Our target is the FKBP-type PPIase domain of shutdown, an inactive peptidyl-prolyl cis-trans isomerase from Drosophila melanogaster.

Target sequence: KARVSVRYSGYWEGETAPFDSSLLRGSKFVFETGQGTVVEGLEVAVRSMRPYEQAEFIISYKLLFGELGCPPRIKPKADALFKVEVIDYS

Starting minibinder: MSRARLRALMDQLNTVANWLLRGDYEDIDFSADFLIAQLDRVDDDNPERRRAARRIRRLLERVLRAYRAGRRRRIRRLAERILRLAERLVQ

The two are predicted to dock like this:
Amino acid sequence: KARVSVRYSGYWEGETAPFDSSLLRGSKFVFETGQGTVVEGLEVAVRSMRPYEQAEFIISYKLLFGELGCPPRIKPKADALFKVEVIDYS
Amino acid sequence: MSRARLRALMDQLNTVANWLLRGDYEDIDFSADFLIAQLDRVDDDNPERRRAARRIRRLLERVLRAYRAGRRRRIRRLAERILRLAERLVQ
């Protein structure tokens, strides 16, 4: 269990505006790993990263919103690109 | 319902609730009805999970009524309650 501070933006295929972003909350997003408070795919991605690392991930719909999505705004079986920066843990 | 589906449902609920907290009501009728249908399928032996699903279902119905009545502050309060209950679906 770790408290992680990140910046991230998530994009649907072919879209230049993010569907979700830590920037919508000001600057950064802090969460505790293992608590289910973020979508599974983002948690898995962050756990693979080191502090200060920046990376991009294509995250499978199986780790996002699944076969059904959340229509009409989130399509079934929607994979996403996440751009992630780990700032720190404590 | 499988664990994977329950986690997806929690993520869907959190997403819609955050839209509501931002005042983003686009497609609110469709989104709420979709989630209500999924919550009605939460049918397992975990009584706390079933209870949470029924409570969230009722909260979504209240969101729709508040939306039709123009009660924006009420919608925010309801969305906050949904956020607090959604994680119980995966516990």
């Amino acid at each position: 269990k770790a408290r992680v501070s990140v910046r991230y933006s998530g994009y649907w295929e072919g879209e230049t505006a993010p569907f979700d972003s830590s920037l919508l909350r000001g600057s950064k997003f802090v969460f505790e790993t293992g608590q289910g408070t973020v979508v599974e795919g983002l948690e898995v991605a962050v756990r693979s990263m080191r502090p200060y690392e920046q990376a991009e991930f294509i995250i499978s719909y199986k780790l996002l919103f699944g076969e059904l999505g959340c229509p009409p705004r989130i399509k079934p079986k929607a994979d996403a690109l996440f751009k992630v920066e780990v700032i720190d843990y404590s | 319902m499988s664990r994977a589906r329950l986690r997806a449902l929690m993520d869907q609920l959190n997403t819609v609730a955050n839209w509501l907290l931002r005042g983003d009501y686009e497609d609110i009728d469709f989104s709420a009805d979709f989630l209500i249908a999924q919550l009605d399928r939460v049918d397992d032996d975990n009584p706390e999970r079933r209870r949470a699903a029924r409570r969230i279902r009722r909260l979504l119905e209240r969101v729709l009524r508040a939306y039709r009545a123009g009660r924006r502050r009420r919608i925010r309060r309801l969305a906050e309650r949904i956020l607090r209950l959604a994680e119980r679906l995966v516990q």

Every structure and effect here is a computed prediction, and none has been tested experimentally.

## Round 1: D27M

We begin by modeling D27M in a binder loop, and it appears to impair binding. The aspartate rests against the target's P72. With methionine, the binder cannot be placed reliably, so we have no new contacts to explain the loss. The starting design remains the current lead.

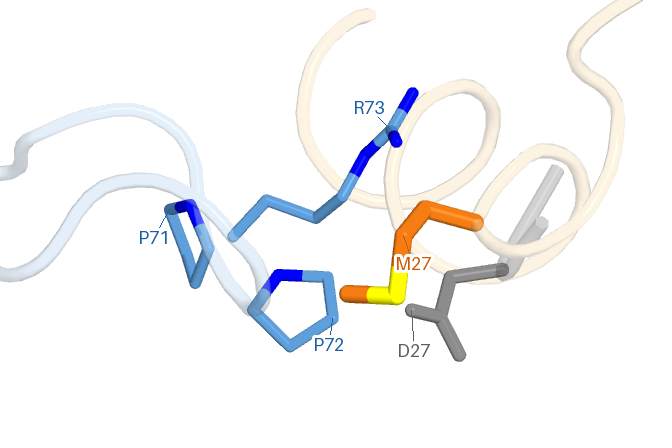
D27M is overlaid on the earlier pose near target P71, P72 and R73, with the old side chain gray, the new one orange and target residues blue. Each close-up shows one of several predicted models, with close polar atoms joined by dashes; the text goes by what most predictions agree on, which may be fewer bonds.

## Round 2: R5L and W19Y

With R5L and W19Y introduced into helix 1, predicted affinity falls. In the current lead, R5 touches target L68, and W19 lies against target R73 and I74. The double mutant has no dependable bound structure, and we cannot divide the blame between its mutations. Both are dropped.

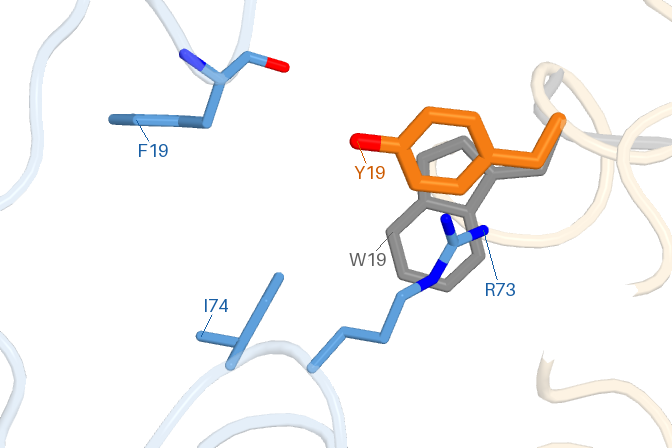
W19Y is overlaid on the earlier pose beside target F19, R73 and I74.

## Round 3: R5M

Following R5M alone, predicted binding is reduced. Methionine keeps a long chain that might reach target L68 as arginine does, but it has no charge. That may matter, though the variant's placement is too uncertain to tell. We keep R5.

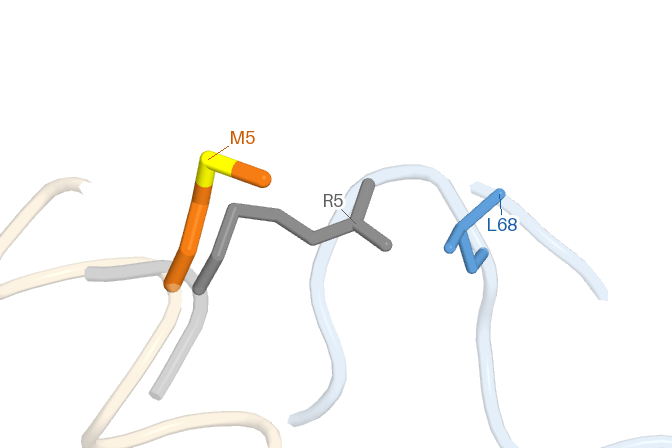
R5M is shown with target L68.

## Round 4: F30G

Next we model F30G in helix 2, and it appears to enhance binding. The phenylalanine sits against target P71 and P72, which glycine hardly reaches. Elsewhere, binder D11 and W19 gain hydrogen bonds to the backbone of target E40 and F19, respectively, and binder E26 meets target R73. Perhaps the bulky ring was keeping the rest of the binder from settling in. This variant becomes the current lead.

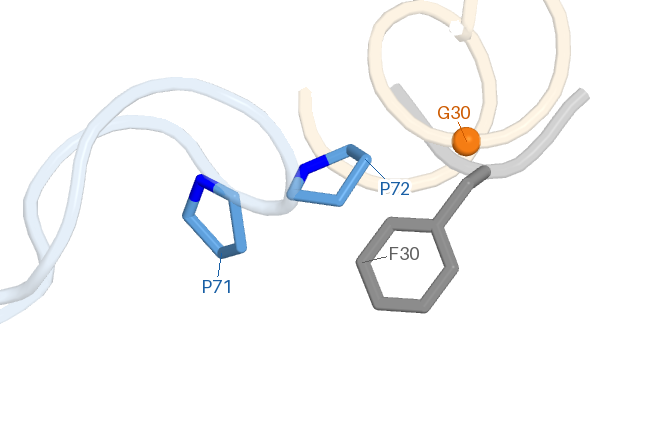
F30G is shown with target P71 and P72.

## Round 5: F34P

With F34P introduced one turn along helix 2, predicted affinity falls sharply. F34 covers the target loop from L68 through P71, whereas the proline variant finds no convincing position on the target. Proline lacks the backbone amide hydrogen that a helix relies on, so a distorted helix is a plausible cause. F34 stays.

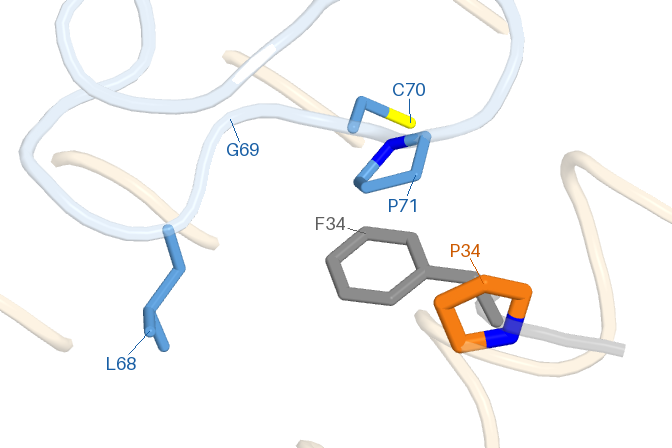
F34P is shown with target L68, G69, C70 and P71.

## Round 6: A8N and Q12A

Following A8N and Q12A, both in helix 1, predicted binding is enhanced. A8 only grazes target L64, but asparagine hydrogen-bonds to that residue's backbone and leans on target F65. At position 12, alanine gives up a hydrogen bond to the backbone of target G69 while still touching target F65 and C70. Binder N18 also gains a hydrogen bond to target R25.

An amide is a natural partner for exposed loop backbone, but the mutations arrive together, so we cannot credit either alone. Both go into the current lead.

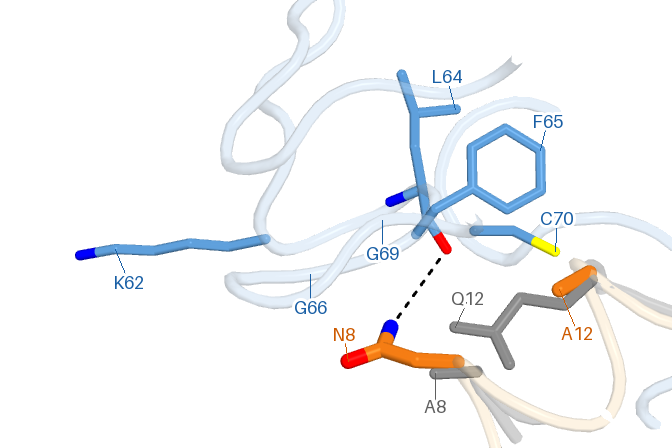
A8N and Q12A are shown with target K62, L64, F65, G66, G69 and C70.

## Round 7: S31M

Here we model S31M in helix 2, and it appears to strengthen binding. Serine scarcely reaches the target stretch from C70 to R73, while methionine lies against both of those residues. Its long, flexible side chain probably fills space that serine leaves open. Binder N8 adds a hydrogen bond to the backbone of target K62, although the bond from binder N18 to target R25 disappears. We carry M31 forward.

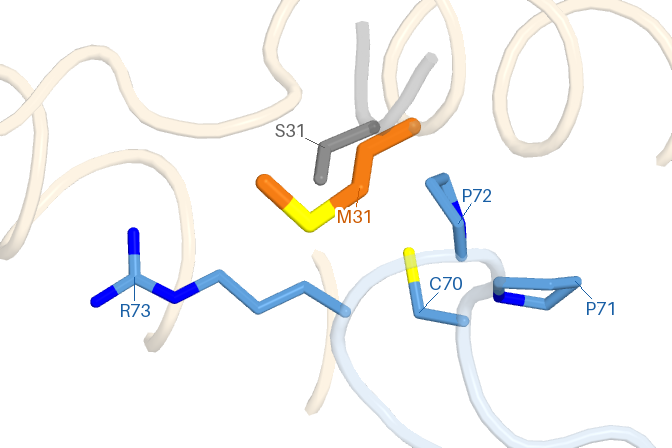
S31M is shown with target C70, P71, P72 and R73.

## Round 8: R5F

With R5F introduced, computed affinity drops. By now R5 has no lasting contact with the target, and phenylalanine makes none either. Nearby, binder R7 loses its hydrogen bond to the backbone of target V38. The effect may be indirect, since contacts at position 5 do not explain it. The arginine stays.

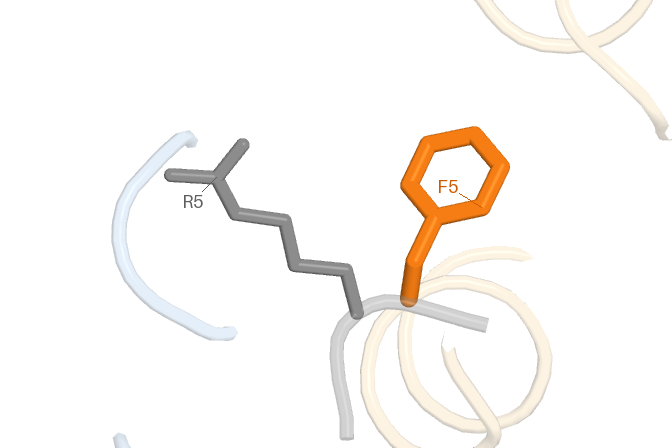
R5F is shown with no target residue near enough to draw.

## Round 9: W19Y

Following W19Y on its own, predicted binding is greatly reduced. Tyrosine preserves the hydrogen bond to the backbone of target F19 and still presses against target F19 and R73. However, it no longer reaches target I74, and binder E26 loses its packing against target R73. Tryptophan's larger double ring seems to span this patch in a way that a single ring cannot. We keep W19.

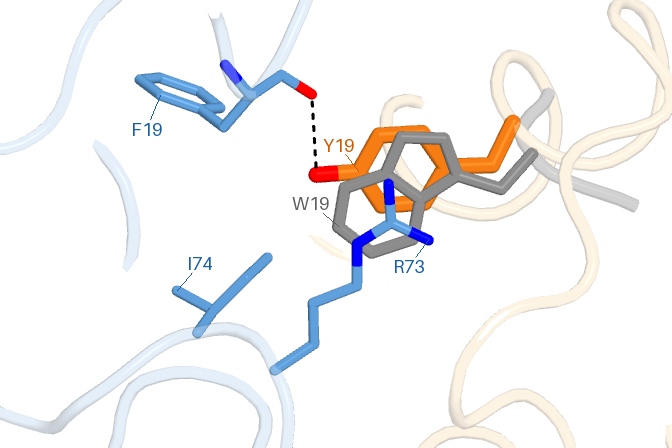
W19Y is shown with target F19, R73 and I74.

## Round 10: R22E

Now we model R22E in helix 1, and it appears to leave binding essentially unaffected. Arginine touches target L24 and hydrogen-bonds to its backbone. Glutamate keeps the contact without the bond, which suggests that neither the bond nor the positive charge adds much. The current lead is unchanged.

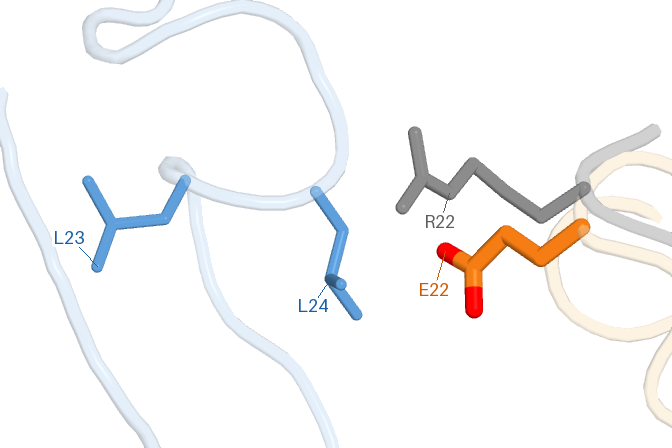
R22E is shown with target L23 and L24.

## Round 11: D11Y

With D11Y introduced into helix 1, predicted affinity holds about steady. Aspartate sits against target V39 and F65 and hydrogen-bonds to the backbone of target E40. Tyrosine bonds to target D20 instead, and extends the packing to target D20 and L64.

Around it, binder R7 gains a salt bridge to target E40, binder A12 settles against target F65, and binder M10 shifts from target G36 to T37. Gains and losses seem to cancel, and D11 stays.

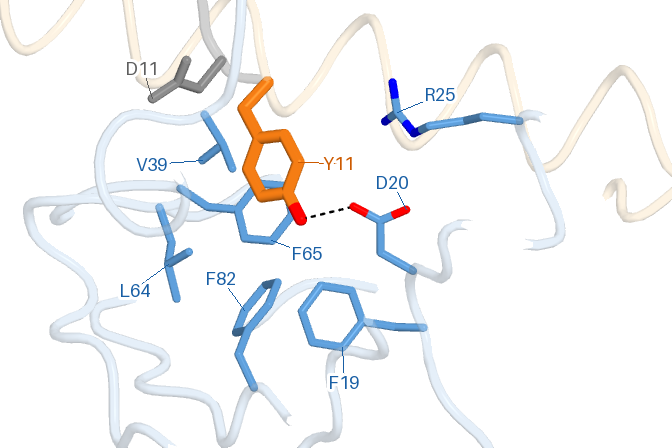
D11Y is shown among target residues including D20, V39, L64 and F65.

## Round 12: E87R

Following E87R, over in helix 4, predicted binding improves. Glutamate only brushes target Q35, whereas arginine forms a hydrogen bond with it. Arginine's longer reach and its hydrogen-bond donors probably suit that glutamine, though the reversed charge could also contribute. R87 joins the current lead.

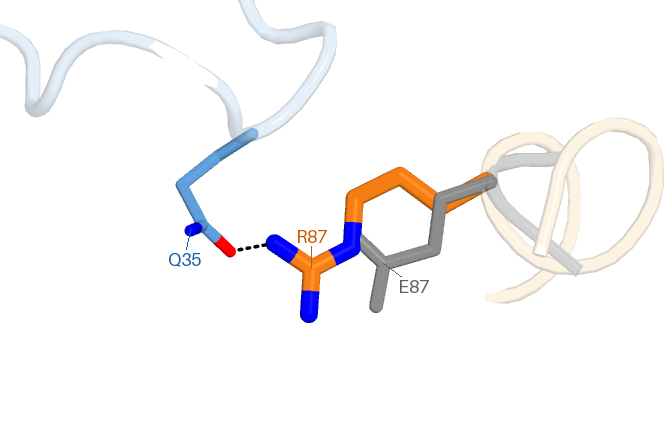
E87R is shown with target Q35.

## Round 13: D11Y

We model D11Y again, now alongside R87, and it appears to impair binding. Tyrosine again trades the bond to target E40's backbone for one to target D20, and binder R7 again gains its salt bridge.

This time, binder R7 and N14 lose hydrogen bonds to the backbone of target V38 and G36, respectively, and binder M10 leaves G36 with no replacement. A looser hold on this loop may be why the same mutation now carries a cost. We retain D11.

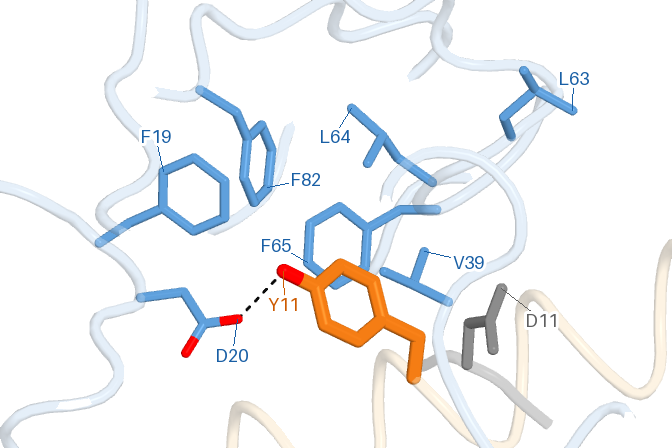
D11Y is shown among target residues including D20, V39, L63, L64 and F65.

## Round 14: D11L

With D11L introduced, expected affinity falls steeply. Leucine nestles against target V39, L64 and F65, but the hydrogen bond to target E40 is gone. Binder R7 loses its hold on target V38 and E40, binder M10 slides from target G36 to T37, and binder R22 approaches target R73, a like charge.

Tyrosine at least supplies a substitute hydrogen bond. Leucine's side chain cannot, which may be why it fares worse. Aspartate stays.

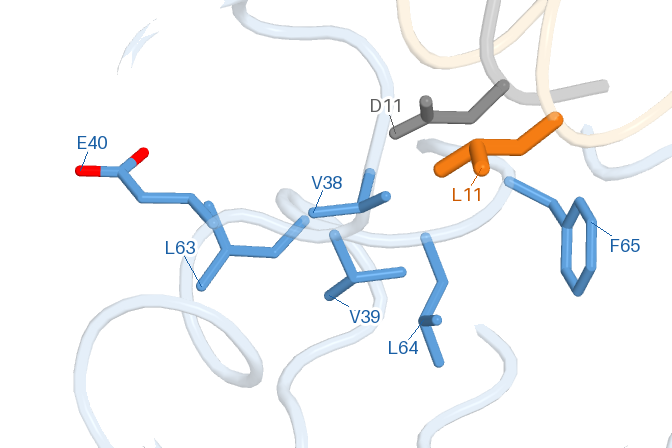
D11L is shown with target V38, V39, E40, L63, L64 and F65.

## Round 15: E26D

Following E26D in the binder's loop, predicted binding is essentially unaltered. The shorter side chain stops resting on target R73, but the hydrogen bond to that arginine survives. It comes from the binder's backbone, which may explain why length matters little. We keep E26.

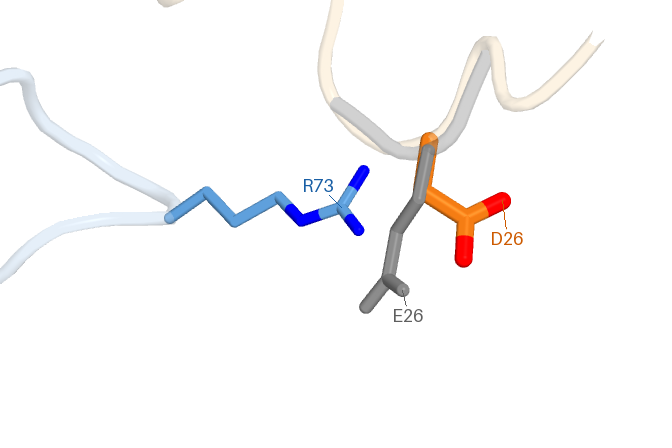
E26D is shown with target R73.

## Round 16: T15I

What we model here is T15I in helix 1, and it appears to make little difference to binding. Both side chains touch target F65, and isoleucine also reaches target D20. A nonpolar group presumably gains little from meeting a charged one. T15 stays.

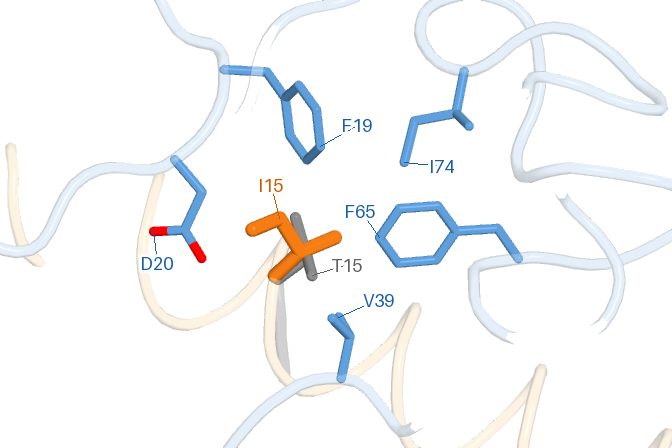
T15I is shown with target F19, D20, V39, F65 and I74.

## Round 17: F34E

With F34E introduced, computed affinity stays roughly level. Glutamate keeps contact with target C70 and P71 but lets go of L68 and G69. Binder Q38 takes over there, touching L68 and hydrogen-bonding to the G69 backbone. Binder R5 gains a salt bridge to target E67, while binder A12 parts from target C70.

The ring thus seems replaceable, which supports the idea that proline's trouble lies in the helix backbone. The current lead keeps F34.

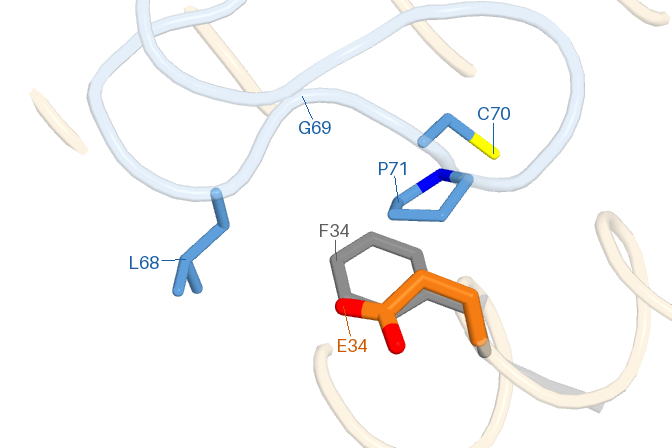
F34E is shown with target L68, G69, C70 and P71.

## Round 18: S2D

Following S2D, near the binder's N terminus, predicted binding is much the same. Neither residue makes a persistent contact with the target, and although binder A12 loses touch with target C70, there is no evident cost. S2 stays.

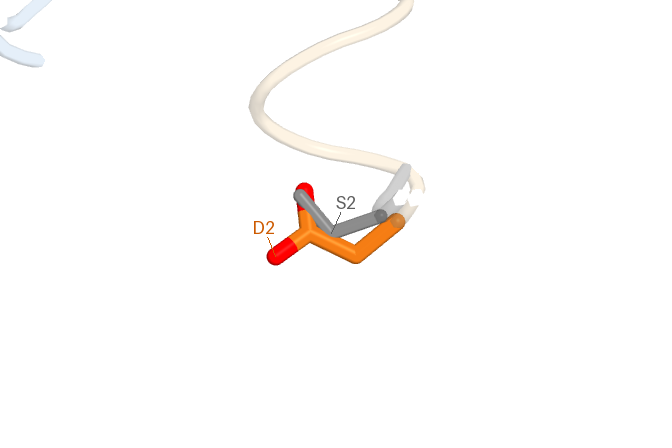
S2D is shown with no target residue near enough to draw.

## What this target wants

The best design overall carries A8N, Q12A, F30G, S31M and E87R. Its interface is modeled with confidence, and it is predicted to bind far better than the start.

Final sequence: MSRARLRNLMDALNTVANWLLRGDYEDIDGMADFLIAQLDRVDDDNPERRRAARRIRRLLERVLRAYRAGRRRRIRRLAERILRLARRLVQ

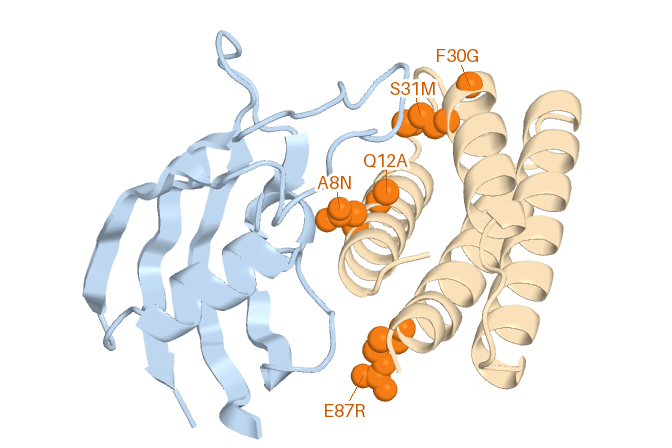
The final complex shows the target in pale blue and the binder in pale orange, with side chains that differ from the start as orange spheres.

The predictions favor a first helix that hydrogen-bonds to the target's backbone, through binder R7, N8, D11, N14 and W19, while gathering around target F65. Position 19 does better with tryptophan, which spans target F19, R73 and I74. Position 11 favors a side chain that can hydrogen-bond, with aspartate unbeaten, and N8 and A12 are supported as a pair.

Against the target loop from L68 to R73, the predictions favor glycine at binder position 30, a long nonpolar side chain at 31 and a helix-compatible residue at 34. Binder D24 and the backbone of binder E26 hold target R73, and an arginine at 87 reaches target Q35. Binder positions 2, 15, 22 and 26 tolerate the mutations tried.

The predictions argue against proline at 34, a smaller ring at 19, leucine at 11, a bulky ring at 30 and hydrophobic replacements for R5. They also favor judging each mutation across the whole interface, because a side chain can gain contacts of its own while its neighbors lose theirs.